The binder covers a surface of the target built from a strand near the C-terminus, the loop that follows it, and parts of neighbouring helices and loops. Aromatic and aliphatic side chains lie here beside charged ones. The target is the bacterial UPF0102 protein KBC76_10005, and the binder is a nanobody of 126 residues.

Target sequence: MCPRSSREKGSIGEEIARKYLTEIGFTILDANFHARAGEIDIVAREGEELVFVEVKTAMGTTFGNPAYWVPHWKQRRIILASLTYAHRKGLAQAPMRFDVITVDPERKVFHVRDAFRA

Starting nanobody: QVQLQESGGGLVQAGGSLRLSCAASERLDDNWPVGWFRQGPGKEREFAAAILLQGDPTYYADSVKGRFTISRDNDKNTVYLQMNSLKPDDTAVYYCAADRRKYPVISRRDSDYDYWGQGTQVTVSS

Here is the predicted structure of the unmutated complex.
Amino acid sequence: MCPRSSREKGSIGEEIARKYLTEIGFTILDANFHARAGEIDIVAREGEELVFVEVKTAMGTTFGNPAYWVPHWKQRRIILASLTYAHRKGLAQAPMRFDVITVDPERKVFHVRDAFRA
Amino acid sequence: QVQLQESGGGLVQAGGSLRLSCAASERLDDNWPVGWFRQGPGKEREFAAAILLQGDPTYYADSVKGRFTISRDNDKNTVYLQMNSLKPDDTAVYYCAADRRKYPVISRRDSDYDYWGQGTQVTVSS
């Protein structure tokens, strides 16, 4: 059983991201999807696009720093997990997009649309 | 309303440098992303770099990372793209683009930007 405080902290950032996405017109389809190849924090839909979202907690205002962006090895794992998700849900024909959301310690959201591609 | 004008393009030898400017007709809101896109001969328009005017966030395409630097001068309502170590593959028309956002958002997708300049040609010779 995971410690509540550790799980709650991770969930708080993802909860903020989901609320933001809903506020700007996304439909949340799933959260914390796990596959053998990787995991996806949020699966959502914007219009016809299936949007896979990585949520990161930032320390301060270093959004341009590469250390806060998704490294190529993790991009590949997210992409593989997204293919599994789409297949299992019968959505393999939907256009797919990968976004990154950073939540800072003051709970401010920074959103990069189409942050990386397969 | 907002009008964008690029300048600073030209012909340069490989390994050289250029600085592009994107002048806005009025002050841009600090939450508005300003981006540079480029379109090479026979290619689709692609993302190069963007800056969010609040808090110094910058984002670069992998192909230009480490060589290009985006910056701003708020007093002149101008965003700059310093391009160093230029390669023939950097030959393109460079476009400045801006959008209106409620939240601090950057997008690599050109269809997400409402305001565009006319473009400035950069040609890098071997």

Residues are numbered sequentially along each chain, not by an antibody scheme. All structures and effects described here are computed, and none has been confirmed by experiment.

In the starting model, the nanobody's CDR3 runs alongside the target's strand and forms backbone hydrogen bonds with H111 and R113. CDR2 lies against the target's F63, W69, F110 and V112, while framework residue D62 hydrogen-bonds to the target's H72. Each candidate is made from the incumbent, the best design so far, and is compared with it.

The first candidate carries S107R in CDR3, and its complex with the target is predicted to bind far less tightly than the incumbent. The binder's serine only grazes the target's R113, and with arginine the model finds no reliable binding arrangement. A long, positive side chain beside another arginine could suffer from both crowding and repulsion.

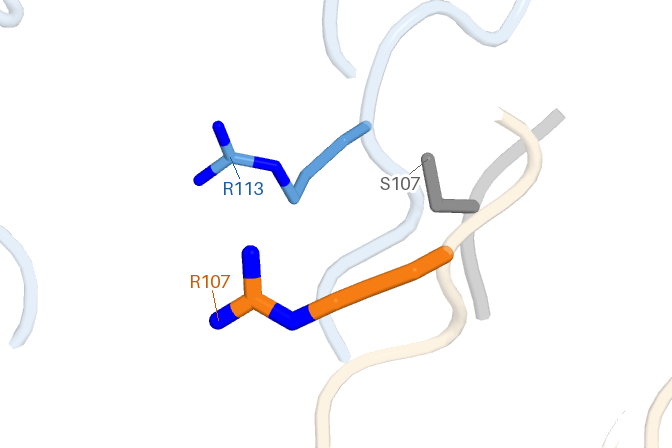
S107R beside the target's R113, with the old side chain in gray, the new one in orange and target residues in blue. These views use one predicted model apiece and draw its polar contacts as dashes; the description keeps to bonds found in a majority of the models.

With Y103N and I106V together in CDR3, modelled binding drops sharply. In the incumbent, Y103 rests on the target's helix residues Y20 and I24 and hydrogen-bonds to E23. The binder's I106 lies against the target's F110 and pairs its backbone with H111 and R113. The candidate cannot be placed with confidence. Both replacements remove nonpolar surface, a plausible cause, but their shares cannot be separated.

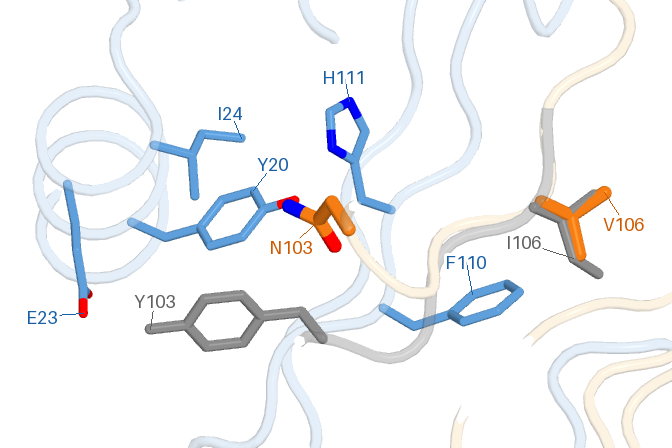
Y103N and I106V, laid onto the earlier pose, with the target's Y20, E23, I24, F110 and H111.

Predicted affinity after Y103F alone stands far below that of the incumbent, and no dependable pose emerges. Phenylalanine keeps the ring that meets the target's Y20 and I24, but lacks the hydroxyl that can bond to E23. An aromatic ring alone therefore seems insufficient in this design.

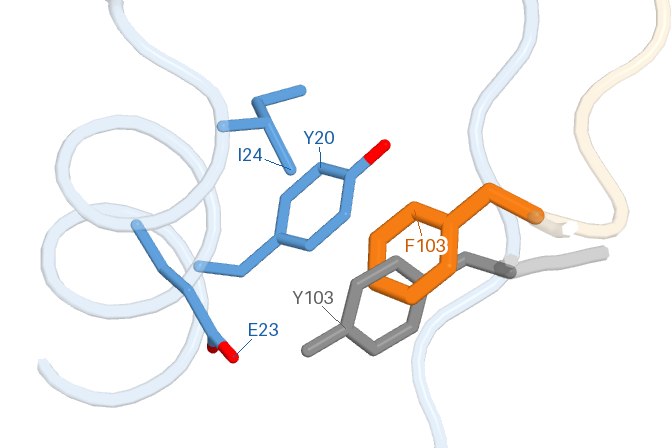
Y103F, laid onto the earlier pose, with the target's Y20, E23 and I24.

The computed affinity of the D99V candidate, set against the incumbent, comes out far ahead. Neither aspartate nor valine at this CDR3 position holds a steady contact with the target, although the binder's R108 now also leans on the target's D114. That hardly explains so large a gain. Removing a charge and adding a β-branched side chain may instead help the loop settle into its binding shape. D99V is carried forward.

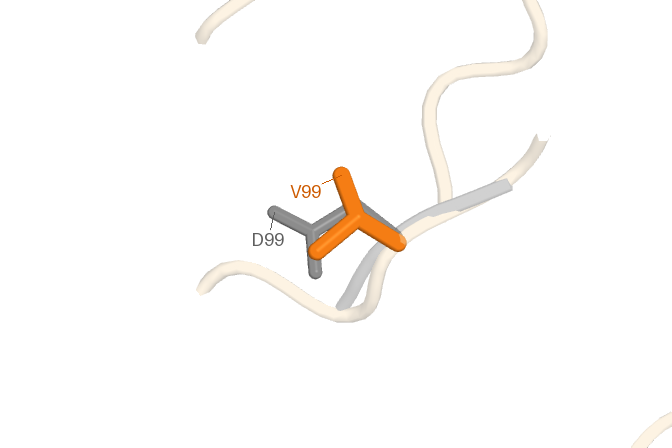
D99V, with no target residue close enough to be drawn.

The predicted effect of R109L on binding is negative. This CDR3 arginine forms salt bridges with the target's E49 and D114, while also sitting near the positive R97 and R113. Leucine retains only a nonpolar contact with D114. The salt bridges appear to be worth more than relief from the nearby like charges.

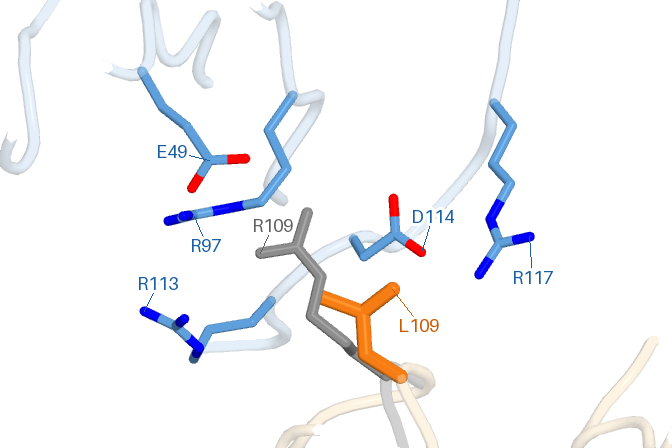
R109L among the target's E49, R97, R113, D114 and R117.

The complex with the S107Q candidate is expected to be much weaker than the incumbent's. The binder's serine now sits against the target's R113, whereas glutamine leaves the pose undetermined. Since glutamine is neutral, repulsion cannot account for both results at this position. Limited room is the simpler inference.

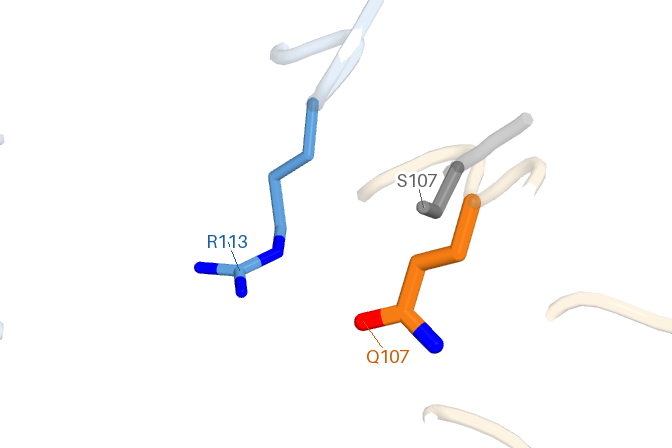
S107Q beside the target's R113.

With R109Q, binding falls steeply in the model. Glutamine touches the target's D114 and hydrogen-bonds to it, but cannot reproduce arginine's salt bridges with E49 and D114. Together with the leucine result, this suggests that the position needs a positive charge. The contacts do not explain why glutamine fares worse than leucine.

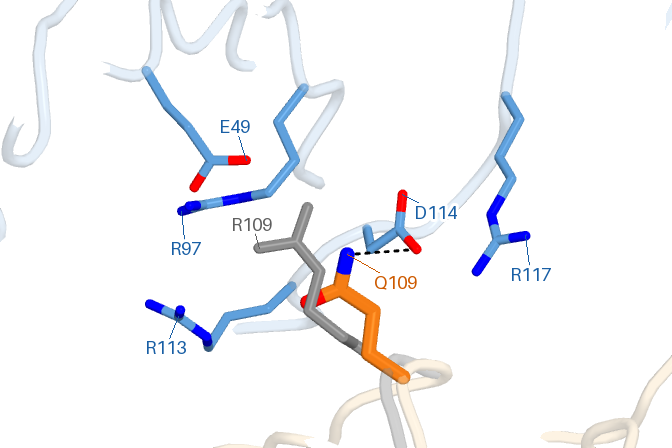
R109Q among the target's E49, R97, R113, D114 and R117.

Computed affinity after P33T, in CDR1, stands above that of the incumbent. Neither residue engages the target consistently. Elsewhere, the binder's Y59 loses its contact with the target's W69, and the binder's R101 is no longer close to the like charge of R113. Less repulsion or a freer CDR1 backbone might help, but the contacts leave the cause open. P33T joins D99V in the incumbent.

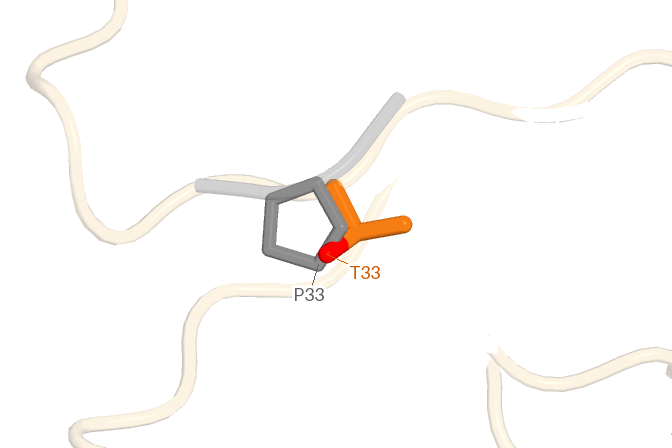
P33T, with no target residue near enough to be shown.

The candidate combining Y103W and V105L in CDR3 comes out far behind in predicted affinity. Tryptophan keeps the tyrosine's contact with the target's Y20 but exchanges I24 for V109. Leucine keeps the valine's contact with H111 and loses R113. The whole pose shifts: the binder's D62 loses its hydrogen bond to H72, and its R108 loses both the backbone bond to R113 and the contact with A115. Added bulk may push the loop out of place, though neither replacement can be singled out.

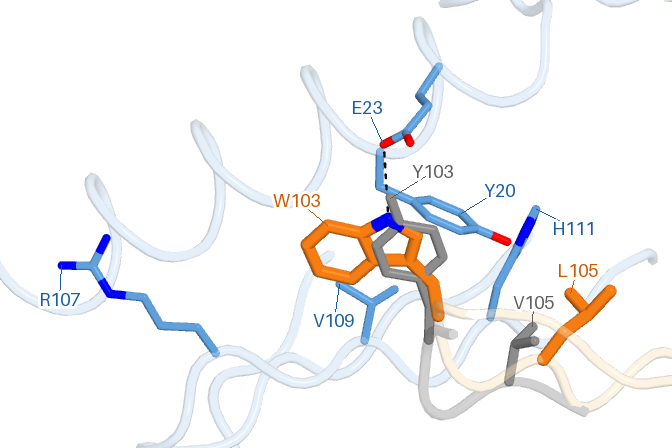
Y103W and V105L, with the old binder laid onto the new pose, near the target's Y20, E23, R107, V109 and H111.

The modelled effect of P104S on binding is unfavorable. Serine preserves this CDR3 proline's backbone hydrogen bond with the target's H111 and adds a contact with F110, while the binder's neighbouring V105 comes away from H111. A small polar side chain may offer the phenylalanine too little to repay the loss of proline's rigidity.

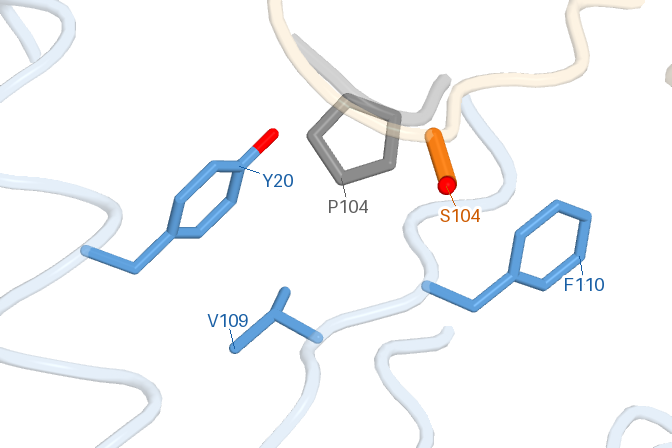
P104S near the target's Y20, V109 and F110.

The candidate with P57Q in CDR2 and I106T in CDR3 is predicted to bind far less tightly than the incumbent. Both original residues lie against the target's F110, and I106 also pairs its backbone with H111 and R113. No trustworthy pose remains after the change. Surrounding an aromatic ring with more polar partners is a likely cost, but either replacement could be responsible.

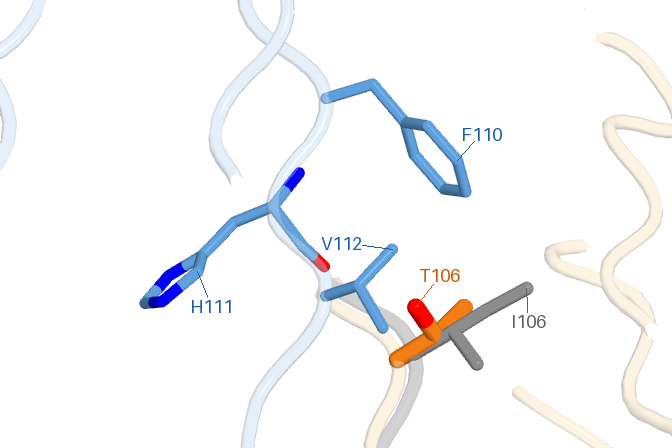
I106T, laid onto the earlier pose, with the target's F110, H111 and V112.

With P104L, binding rises in the model. Leucine keeps the backbone bond to the target's H111 and gains a contact with F110. The binder's V105 again leaves H111, and its R101 returns to the vicinity of R113. Serine makes much the same exchange of contacts with the opposite result, so the difference probably lies in leucine's larger hydrophobic surface, which suits an aromatic partner. P104L is kept.

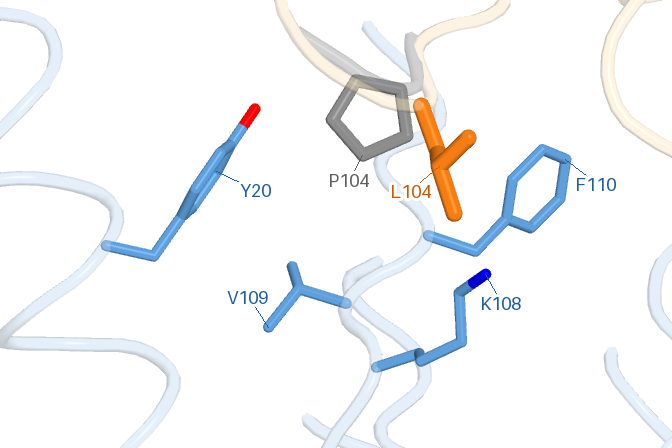
P104L near the target's Y20, K108, V109 and F110.

Predicted affinity after L52V and Y59V, both in CDR2, stands above that of the incumbent. Shortening residue 52 reduces its contact with the target's F110 to a graze. In the incumbent as modelled here, Y59 touches the target's W69 and V112, whereas valine keeps V112 and meets Y68 and F110. The binder's R109 is also no longer close to the target's R113. Compact side chains may seat CDR2 better on this hydrophobic patch, but the credit belongs to the pair, and both are carried forward.

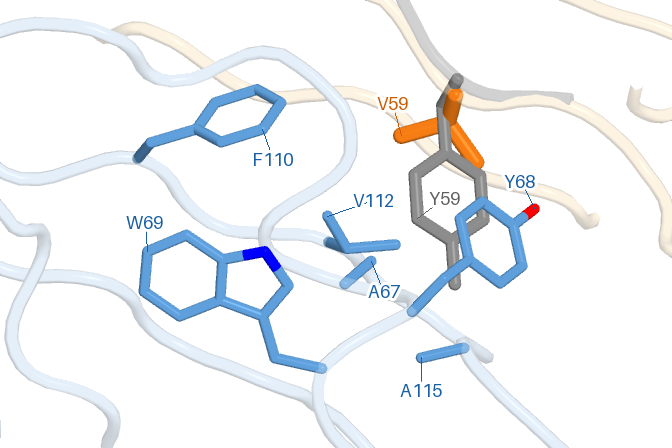
Y59V among the target's A67, Y68, W69, F110, V112 and A115.

The computed affinity of the candidate with T58L in CDR2 and R108M in CDR3 comes out about even, so the incumbent stays. Residue 58 trades a glancing contact with the target's N65 for one with F110. Methionine gives up arginine's hydrogen bonds to the backbone of D114 and A115, but keeps the backbone pairing with R113 and lies against V112 and A115. The binder's Y103 gains contact with E23, and its P57 leaves F63. These gains and losses may roughly cancel.

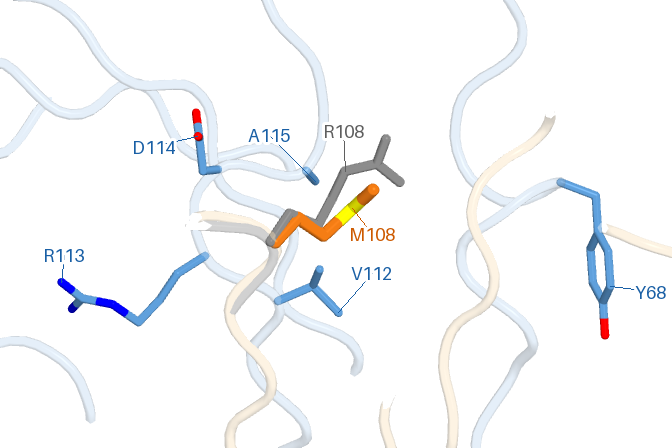
R108M with the target's Y68, V112, R113, D114 and A115.

The predicted effect of R108F on binding is roughly neutral, and it is not adopted. Phenylalanine also preserves the backbone bond to the target's R113, and covers V112, D114 and A115. The binder's P57 and L104 both lose touch with the target's F63. Here nonpolar contact seems able to stand in for arginine's charge and its hydrogen bonds to D114 and A115.

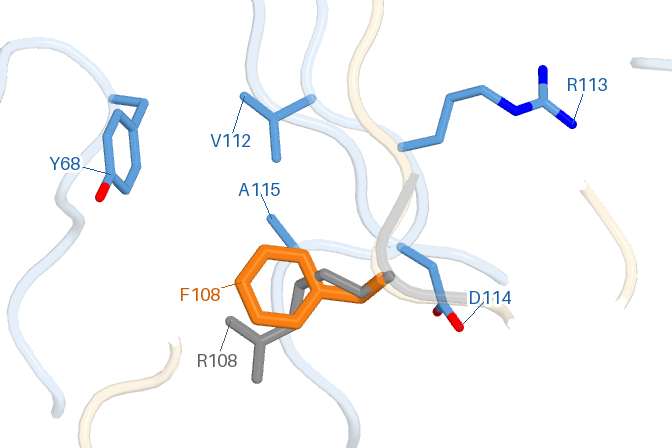
R108F with the target's Y68, V112, R113, D114 and A115.

The complex with the R108S candidate is expected to bind less tightly than the incumbent. Serine keeps hydrogen bonds to the backbone of the target's R113 and D114, but loses the bond to A115 and no longer covers D114 or A115. The binder's P57 and L104 leave F63, as they do with phenylalanine, so that loss does not distinguish the two. A side chain large enough to cover this part of the target appears to matter more.

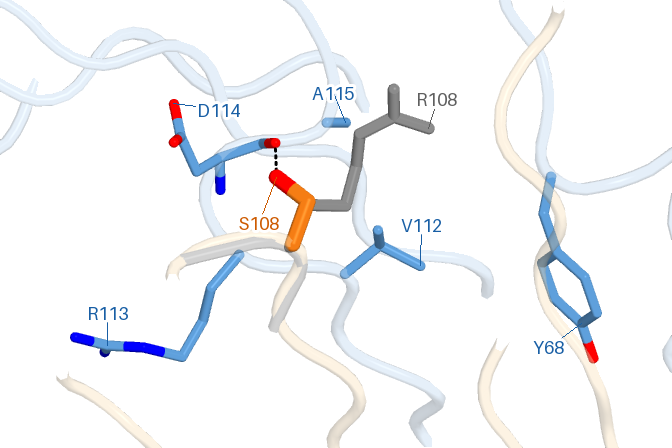
R108S with the target's Y68, V112, R113, D114 and A115.

With Y103L, modelled binding drops. Leucine only brushes the target's Y20 and I24 and cannot hydrogen-bond to E23, and the binder's P57 and L104 again lose F63. Tyrosine's combination of reach, flat ring and polar tip seems to suit this helix. The milder loss than with phenylalanine does not show that leucine fits better, because the two are made in different incumbents.

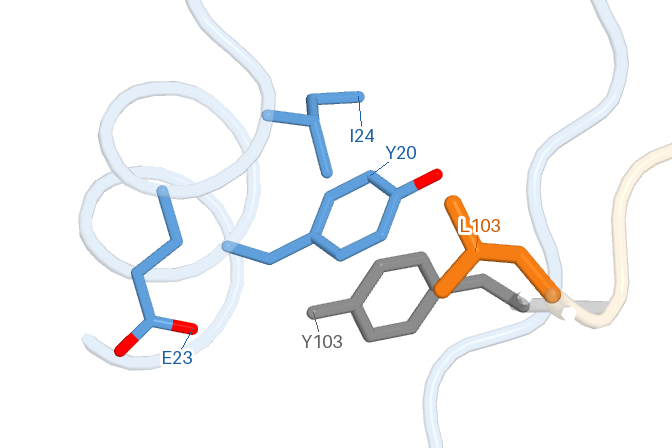
Y103L with the target's Y20, E23 and I24.

The best design overall carries P33T, L52V, Y59V, D99V and P104L. It is predicted to bind far better than the starting nanobody, with a confidently modelled interface.

Final nanobody: QVQLQESGGGLVQAGGSLRLSCAASERLDDNWTVGWFRQGPGKEREFAAAIVLQGDPTVYADSVKGRFTISRDNDKNTVYLQMNSLKPDDTAVYYCAAVRRKYLVISRRDSDYDYWGQGTQVTVSS

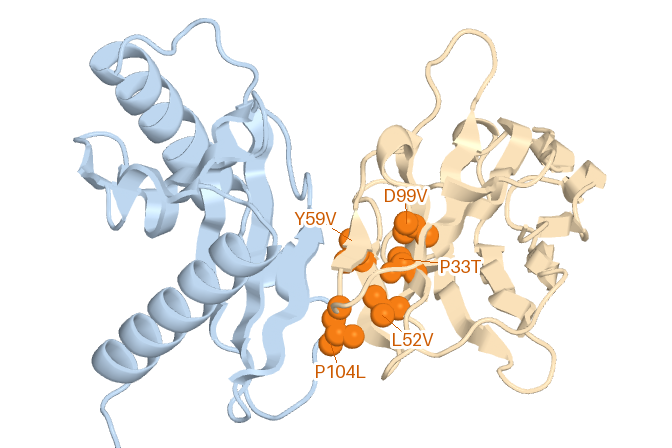
The whole final complex, with the target in pale blue, the binder in pale orange and side chains that differ from the start as orange spheres.

The predictions favor a binder that pairs its backbone with the target's H111 and R113, through positions 104, 106 and 108, and surrounds the target's F110 with nonpolar side chains. P57, V59, L104 and I106 supply that cover, with V59 also meeting the target's Y68 and V112. The support for leucine at 104 is direct, while that for 52, 57, 59 and 106 comes from paired replacements.

Beyond this core, the models favor tyrosine at binder position 103 against the target's Y20, E23 and I24, a small residue at 107 beside R113, and arginine at 109 to pair with E49 and D114. Position 108 appears to need size more than charge, with arginine and phenylalanine about equal. The binder's D62 and D112 bond to the target's H72 and R113, though their importance is untested. Away from the contact surface, valine at 99 and threonine at 33 are preferred, possibly for their influence on loop shape.

The predictions argue against enlarging 107, neutralizing 109, replacing Y103 or putting serine at 104 or 108. More tentatively, they also disfavor making the side chains around the target's F110 more polar.